Design review of an antibody Fv against a UVR domain-containing protein

The target is a UVR domain-containing protein from Pentapetalae: MTRIRSIKEEIDGVNEDMEAAERAYDLSRAAELKYGTLMSLQRHLGEAEKNLSEYRKSGKYFLREEVTDLDIAEIVNK

The starting Fv, numbered sequentially along each chain: VH: EVQLVESGGGLVQPGGSLRLSCAASGYTFTDYMIHWVRQAPGKGLEWIGGIEPKVGVTIFSPKFKGRFTISADTSKNTAYLQMNSLRAEDTAVYYCARVNDEYALAYWGQGTLVTVSS VL: DIQMTQSPSSLSASVGDRVTITCRASSSYLYLDVHWYQQKPGKAPKLLIYSTSNLQSGVPSRFSGSRSGTDFTLTISSLQPEDFATYYCQQDYSGFTFGQGTKVEIK

Backbone model:
């Protein structure tokens, strides 16, 4: 959950930046965020959600609990 | 079958202009971005910009913003690269490419050569 | 925009060798992804790996991709004759930038 939550927080930040760019009429910046950064984050979110679903289906008891702790602590690439 | 065909390349003098076309077929044109990528002889790939054809929004490498423009005609399933104030260093093969659902450039045209020479 | 620096610029290898190509990103974004392309002379680039580690349809399983920090790696586990080509990485998180390419040649 921490990895998914972390990605969602990044998406929220990008959406705020897009809205700020739109208010400033910086349409080039808004488009860069929409069609670059946001799309990249949405790919990561989809992958993280798929991985969580696969862990739950596998019945890996240890991984379910560790995935929750790792998602909260989020050590990978931080 | 997804196909992209570039056309409009050729010899042009420095300071001149040229419009390249990217004719798309085999998919719903407005569903996917199209990007332009160039490659100078013996050099690497260089991203120019892209277009979301449904609404006509463009993004550009800072290097090309202002000299090059990208447009699309959804009635012809065609994207365009307008190049102005051409220089010798703009000599390259120009590709158009379409993204897949993961926004990677999965489909490429054959390329069209632009030569800028006096 | 994020710059991608590929290493090596070229390498010589024999059929059957394990080949590793690295792209280093200029900025450390947690959710940065890289796509990998193969290009043979006179041909358009071909997508190999998308989103760092996902194999494009029709690409042999000897190709793989991974990330460690700001370093993204393309690996060819057992080089085949058809793998002698130039390889490019590309990011699309901030701008859309290619690495400068790595040429893989016959030893």
């Amino acid at each position: 959950m921490t990895r998914i939550r972390s990605i969602k927080e990044e998406i929220d930040g990008v959406n705020e930046d897009m809205e700020a760019a739109e208010r400033a009429y910086d349409l080039s910046r808004a488009a860069e965020l929409k069609y670059g950064t946001l799309m990249s984050l949405q790919r990561h979110l989809g992958e993280a959600e798929k991985n969580l679903s696969e862990y739950r289906k596998s019945g890996k008891y240890f991984l379910r609990e560790e995935v929750t702790d790792l998602d909260i602590a989020e050590i990978v690439n931080k | 079958e997804v196909q992209l065909v570039e056309s409009g390349g050729g010899l042009v003098q420095p300071g001149g202009s040229l419009r390249l076309s990217c004719a798309a077929s085999g998919y719903t044109f407005t569903d996917y971005m199209i990007h332009w990528v160039r490659q100078a002889p013996g050099k690497g790939l260089e991203w120019i910009g892209g277009i979301e054809p449904k609404v006509g929004v463009t993004i550009f490498s800072p290097k090309f913003k202002g000299r090059f423009t990208i447009s699309a005609d959804t009635s012809k399933n065609t994207a365009y690269l307008q190049m102005n104030s051409l220089r010798a260093e703009d000599t390259a093969v120009y590709y158009c490419a379409r993204v897949n659902d993961e926004y990677a450039l999965a489909y490429w045209g054959q390329g069209t050569l632009v030569t800028v020479s006096s | 925009d994020i710059q991608m620096t590929q290493s090596p610029s070229s390498l010589s290898a024999s059929v059957g060798d394990r080949v590793t190509i690295t792209c280093r990103a200029s900025s450390s974004y947690l959710y940065l992804d890289v796509h990998w392309y193969q290009q043979k002379p006179g041909k358009a680039p071909k997508l190999l790996i998308y989103s760092t580690s996902n194999l494009q349809s029709g690409v042999p399983s000897r190709f793989s991709g991974s990330r460690s920090g700001t370093d993204f790696t393309l690996t060819i586990s057992s080089l085949q004759p058809e793998d002698f080509a130039t390889y490019y990485c590309q990011q699309d998180y901030s701008g859309f930038t290619f690495g400068q390419g790595t040429k893989v040649e016959i030893k």

Every structure and binding outcome here is a prediction, and nothing has been measured.

The first variant puts leucine in place of heavy Tyr103, which rests against target Met39, and threonine in place of light Ser51, which hydrogen-bonds to target Arg43. Should the binder carry both, its predicted affinity falls. No reliable pose emerges, so the smaller heavy side chain and the added light methyl group are both possible causes.

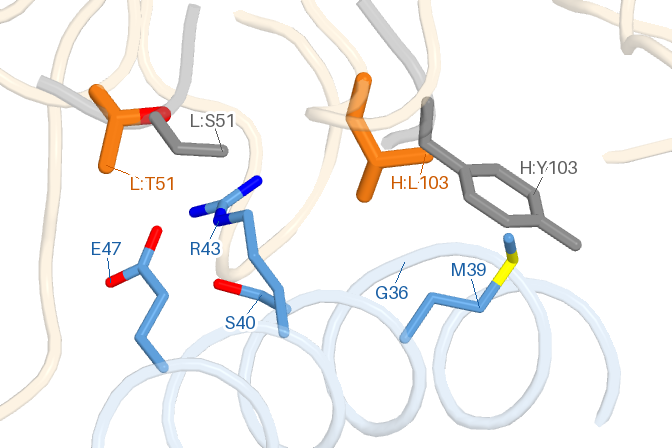
Leucine at heavy 103 and threonine at light 51 near target Met39 and Arg43, with old side chains gray, new ones orange and target residues blue. Only one of the repeated predictions is pictured each time, with dashes for its possible hydrogen bonds; the text follows the consensus of the predictions, so the two can differ.

Leucine in place of heavy Met33, which contacts target Tyr35, comes with phenylalanine in place of light Leu30, which grazes target Ser6. With this pair, the binder ends up binding worse in the prediction. Its placement is uncertain, though branched leucine may fit the target's ring less easily than flexible methionine.

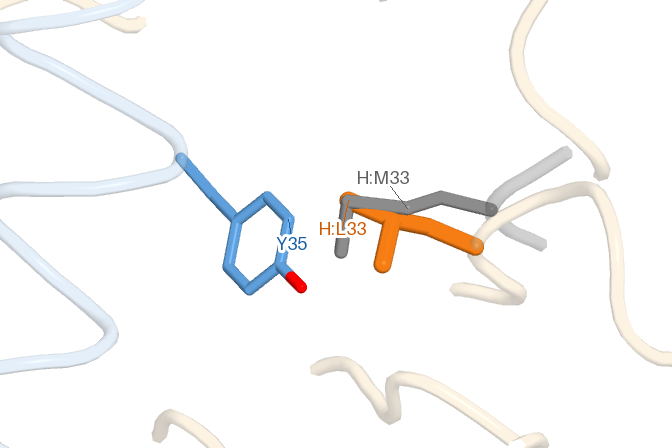
Leucine in place of heavy Met33, with target Tyr35.

Next come asparagine in place of light Leu30 and histidine in place of light Tyr31. The leucine only brushes target Ser6, while the tyrosine hydrogen-bonds to it and lies among target Arg3, Ile7, Glu10, Leu41 and His44. The computed verdict is an impaired binder. There is no dependable pose, but more polar residues plausibly suit this partly hydrophobic patch poorly.

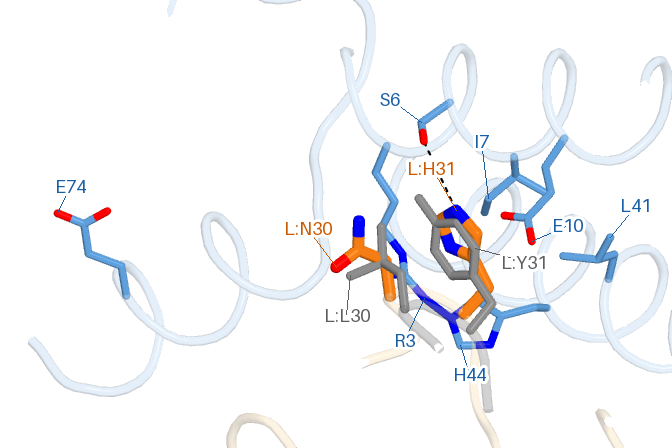
Asparagine at light 30 and histidine at light 31, with target Ser6, Ile7, Leu41 and His44.

Serine in place of light Leu32, a residue in marginal contact with target His44, weakens predicted binding. The complex cannot be modelled with confidence, and so faint a contact hardly explains the loss. The leucine may support the loop that presents light Tyr31.

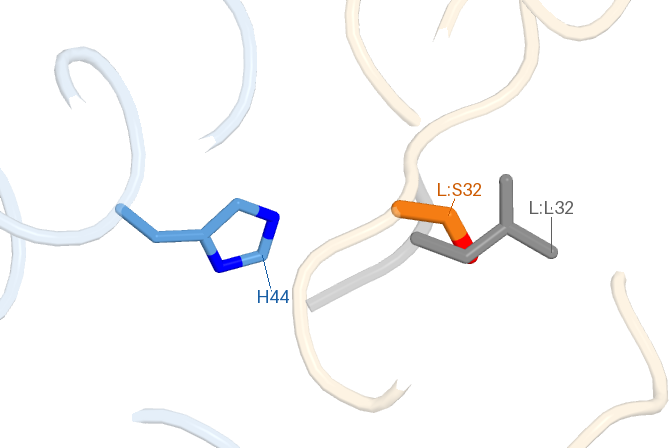
Serine in place of light Leu32, with target His44.

Another variant has lysine in place of heavy Tyr103, the partner of target Met39, and glutamate in place of light Gly95, which has no consistent contact. This is predicted to be a far worse binder. Without a trustworthy pose, one can only suspect the cost of putting charge beside a nonpolar methionine, or an acid near target Glu32.

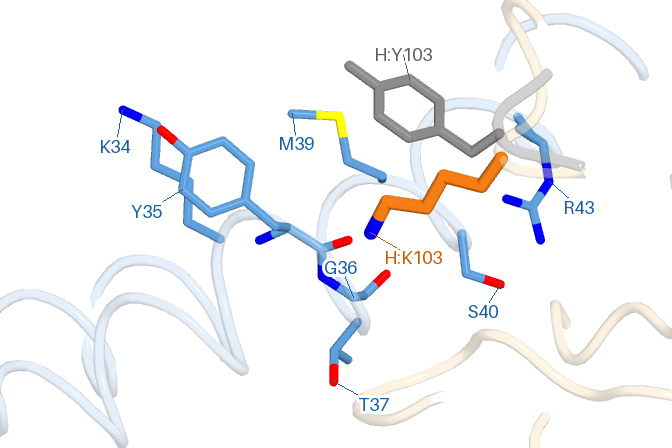
Lysine in place of heavy Tyr103, laid onto the earlier design's pose, with target Tyr35, Met39 and Arg43.

The changes now are leucine in place of heavy Ile59, which lies against target Ala31 and Tyr35, and phenylalanine in place of heavy Tyr103, beside target Met39. The modelled hold on the target is looser, and the starting Fv remains the working design. The pose is unresolved, leaving open whether the shifted branch or the missing hydroxyl matters.

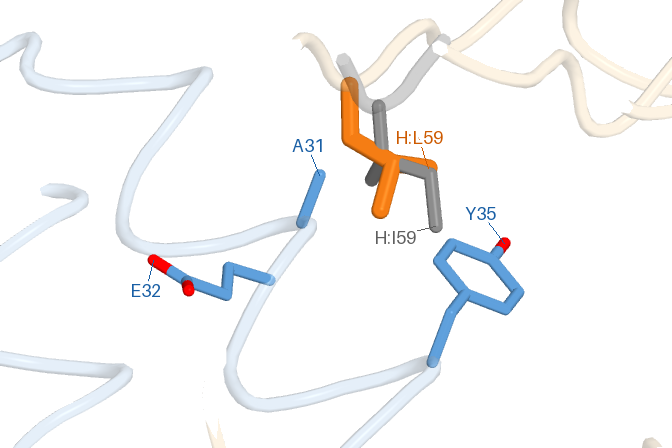
Leucine in place of heavy Ile59, with target Ala31, Glu32 and Tyr35.

Heavy Ala104 makes no lasting contact with the target. Should the binder carry isoleucine in its place, its predicted affinity rises, and the change joins the working design. The isoleucine reaches target Arg43, probably covering the nonpolar stretch of that side chain. Heavy Tyr103 also picks up target Tyr35, although heavy Val57 loses that ring and heavy Lys65 loses its hydrogen bond to target Ser28.

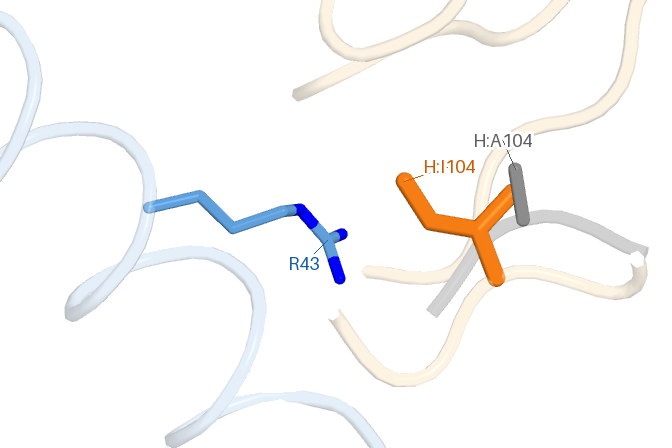
Isoleucine in place of heavy Ala104, with target Arg43.

Glutamine in place of heavy Glu52, which leans on target Tyr35, is paired with valine in place of light Tyr31, whose ring spans target Ile7, Leu41 and His44. The binder ends up with far worse predicted binding and no credible pose. Valine is probably too short to fill the ring's space, though the glutamine may contribute.

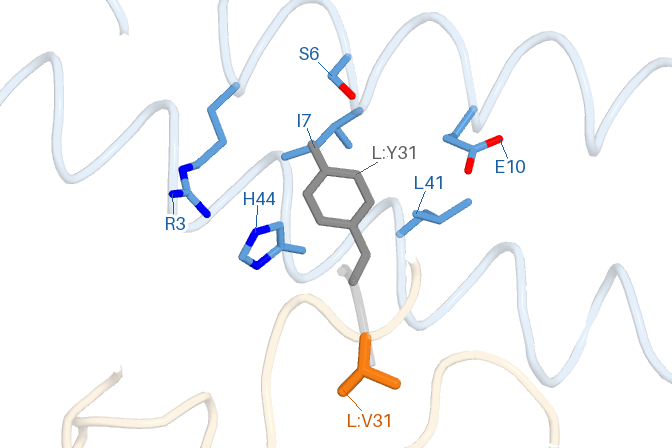
Valine in place of light Tyr31, with target Ile7, Glu10, Leu41 and His44.

For glutamate in place of light Hi​s35, which just brushes target Arg43, the predicted verdict is an impaired binder. The glutamate finds no stable partner, despite the arginine's opposite charge. Heavy Tyr103 gains a hydrogen bond to the backbone of target Tyr35, but heavy Ile104 leaves target Arg43 and light Phe96 leaves target Gly36, suggesting that the acid disturbs nearby packing.

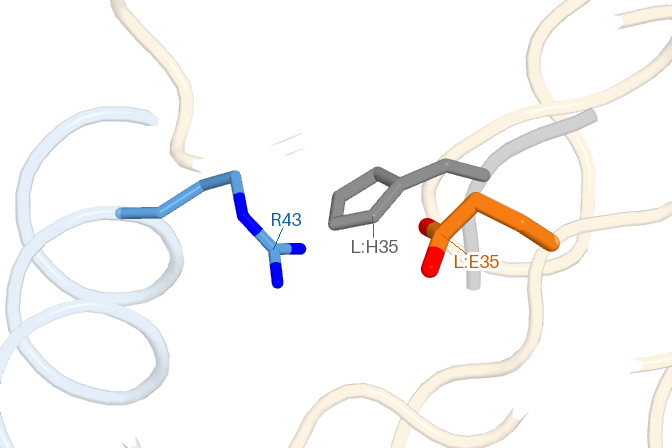
Glutamate in place of light His35, with target Arg43.

Phenylalanine in place of heavy Tyr103, now touching target Tyr35 and Met39, accompanies aspartate in place of light Tyr93, which covers target Thr37, Ser40 and Leu41. Together they weaken computed binding. The phenylalanine keeps its neighbours. The aspartate retains backbone hydrogen bonding to target Thr37 but gives up Ser40 and Leu41, and light Phe96 parts from target Gly36. Lost light-chain packing seems the likelier cause.

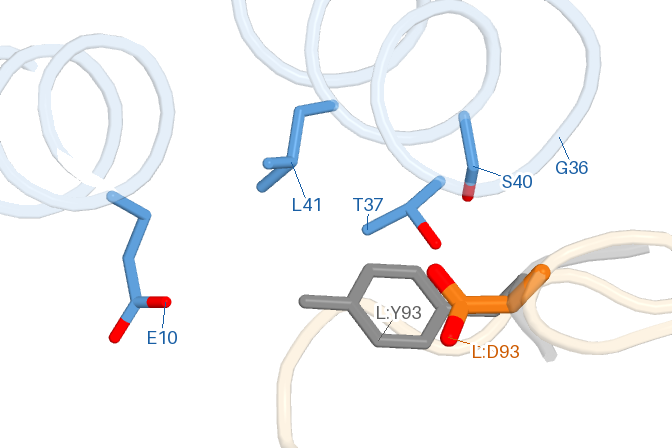
Aspartate in place of light Tyr93, with target Thr37, Ser40 and Leu41.

Histidine in place of light Tyr31, at the target's Ile7 and Leu41 patch, returns with arginine in place of light Asp33, which forms a salt bridge with target Arg43. The expectation is a far worse binder. No pose is reliable, but the charge reversal could repel target Arg43 and compound any cost of the histidine.

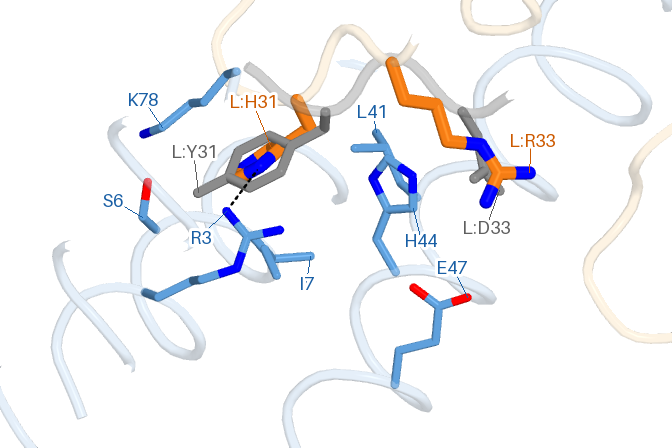
Histidine at light 31 and arginine at light 33, with target Ile7, Leu41, His44 and Glu47.

Tyrosine in place of light Asp33, the ionic partner of target Arg43, is tried with valine in place of light Tyr93, which lies along target Thr37, Ser40 and Leu41. The predicted hold is far looser. The binder's position is unclear, though giving up a salt bridge and a broad aromatic contact together would account for the result.

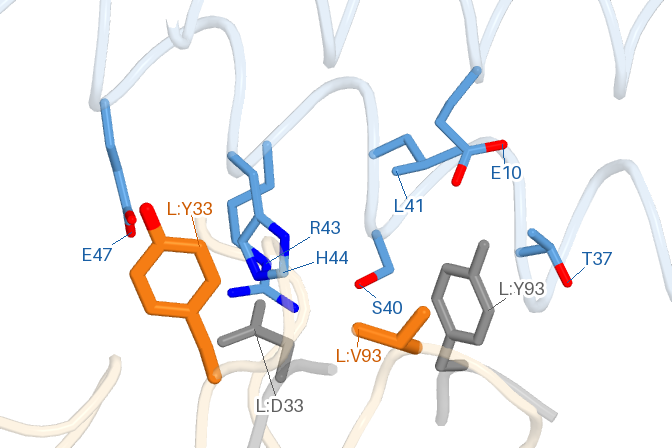
Tyrosine at light 33 and valine at light 93, with target Thr37, Leu41, Arg43 and His44.

Heavy Glu102 lies against target Arg43 and makes a backbone hydrogen bond to it, while light Tyr29 has no regular partner. Should the binder carry tyrosine in place of that glutamate and lysine in place of light Tyr29, its predicted affinity holds about steady, and neither is kept. The lysine makes no steady contact, and the new tyrosine meets target Arg43 as before, suggesting that heavy 102 needs no negative charge.

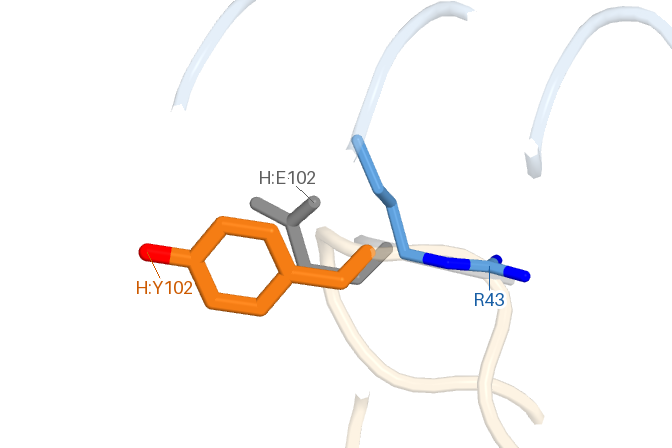
Tyrosine in place of heavy Glu102, with target Arg43.

As for tyrosine in place of heavy Thr58, which skims target Ser28 and Ala31, with phenylalanine in place of light His35, at the fringe of target Arg43, predicted binding ends up worse. The tyrosine only grazes target Ala31, the phenylalanine settles against target Arg43, and light Tyr93 gains a hydrogen bond to target Glu10. These contacts do not explain the decline.

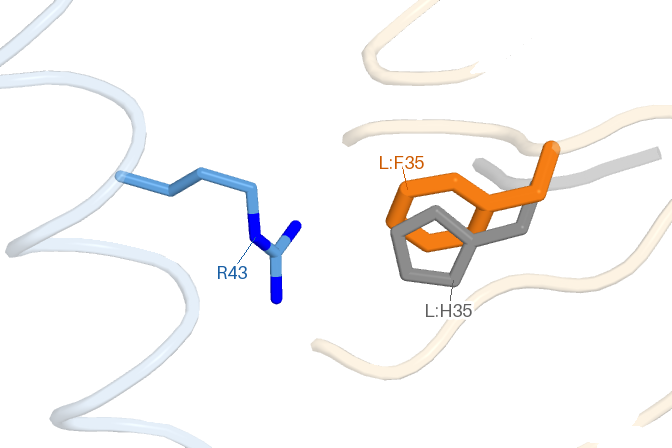
Phenylalanine in place of light His35, with target Arg43.

Aspartate in place of heavy Glu52, beside target Tyr35, comes with leucine in place of heavy Glu102, beside target Arg43. The computed verdict is an improved binder, and both enter the working design. The shorter acid adds a hydrogen bond to target Tyr35, while the leucine preserves the backbone bond and packing at target Arg43. Heavy Val57 and Ile59 regain target Tyr35 and heavy Lys65 regains target Ser28, while heavy Tyr103 leaves target Tyr35 and light Tyr31 loses a backbone bond to target Ser40. A better fit around the target tyrosine is a plausible reason, but neither change is tested alone.

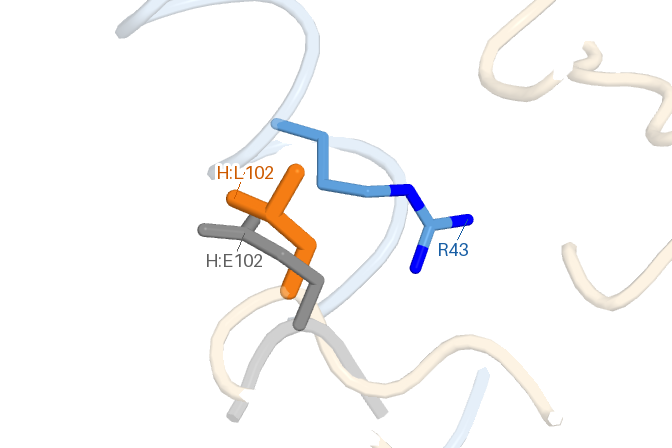
Leucine in place of heavy Glu102, with target Arg43.

Phenylalanine in place of light Tyr31, which hydrogen-bonds to target Ser6 beside Ile7 and Leu41, is combined with leucine in place of light Gly95, still without a steady partner. The pair improves predicted binding and is kept. Phenylalanine gives up the bond to target Ser6 but keeps the ring's packing and adds target Arg3, while leucine reaches target Glu32. Light Asn54 loses a hydrogen bond to target Glu47, and light Phe96 loses target Gly36. Extra nonpolar contact may outweigh those losses, though the credit cannot be divided.

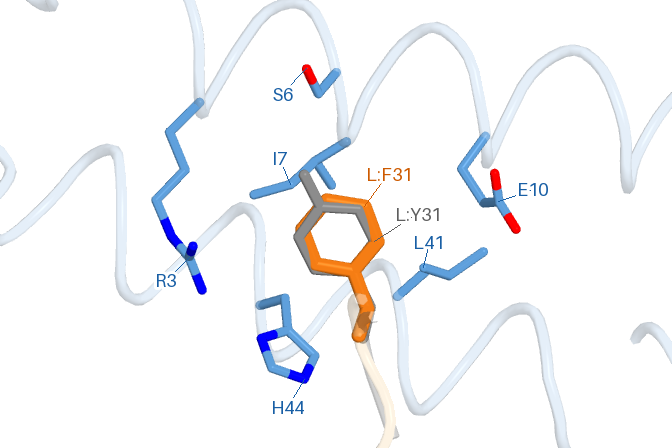
Phenylalanine in place of light Tyr31, with target Arg3, Ser6, Ile7, Glu10, Leu41 and His44.

The best design overall carries heavy Asp52, Leu102 and Ile104 with light Phe31 and Leu95: VH: EVQLVESGGGLVQPGGSLRLSCAASGYTFTDYMIHWVRQAPGKGLEWIGGIDPKVGVTIFSPKFKGRFTISADTSKNTAYLQMNSLRAEDTAVYYCARVNDLYILAYWGQGTLVTVSS VL: DIQMTQSPSSLSASVGDRVTITCRASSSYLFLDVHWYQQKPGKAPKLLIYSTSNLQSGVPSRFSGSRSGTDFTLTISSLQPEDFATYYCQQDYSLFTFGQGTKVEIK

It is predicted to bind far better than the starting Fv, with moderate confidence in the modelled interface.

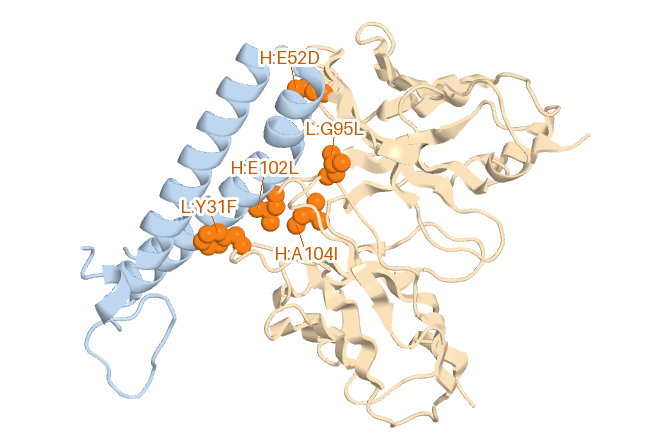
The whole final complex, with the target pale blue, the binder pale orange and side chains that differ from the start as orange spheres.

The predictions favor a large aromatic ring at light 31, lying across target Ile7, Leu41 and His44, where the hydroxyl appears dispensable. They also favor tyrosine at light 93 over target Thr37 and Leu41. Target Arg43 is best served by salt bridges from light Asp33 and Asp92 together with nonpolar cover from heavy Ile104, the only gain traced to a single change. Heavy 102 supplies a backbone bond there and accepts uncharged side chains.

Around target Tyr35, the favored arrangement is a short hydrogen-bonding acid at heavy 52 among nonpolar heavy Met33, Val57 and Ile59, with heavy Tyr103 on target Met39 and light Leu95 against target Glu32.

The predictions argue against serine at light 32 and glutamate at light 35. On the weaker evidence of paired changes, they also discourage smaller side chains at light 31 and 93, loss of the acid at light 33, phenylalanine at light 35, an acid at light 95, and even conservative replacement of heavy Met33, Ile59 or Tyr103.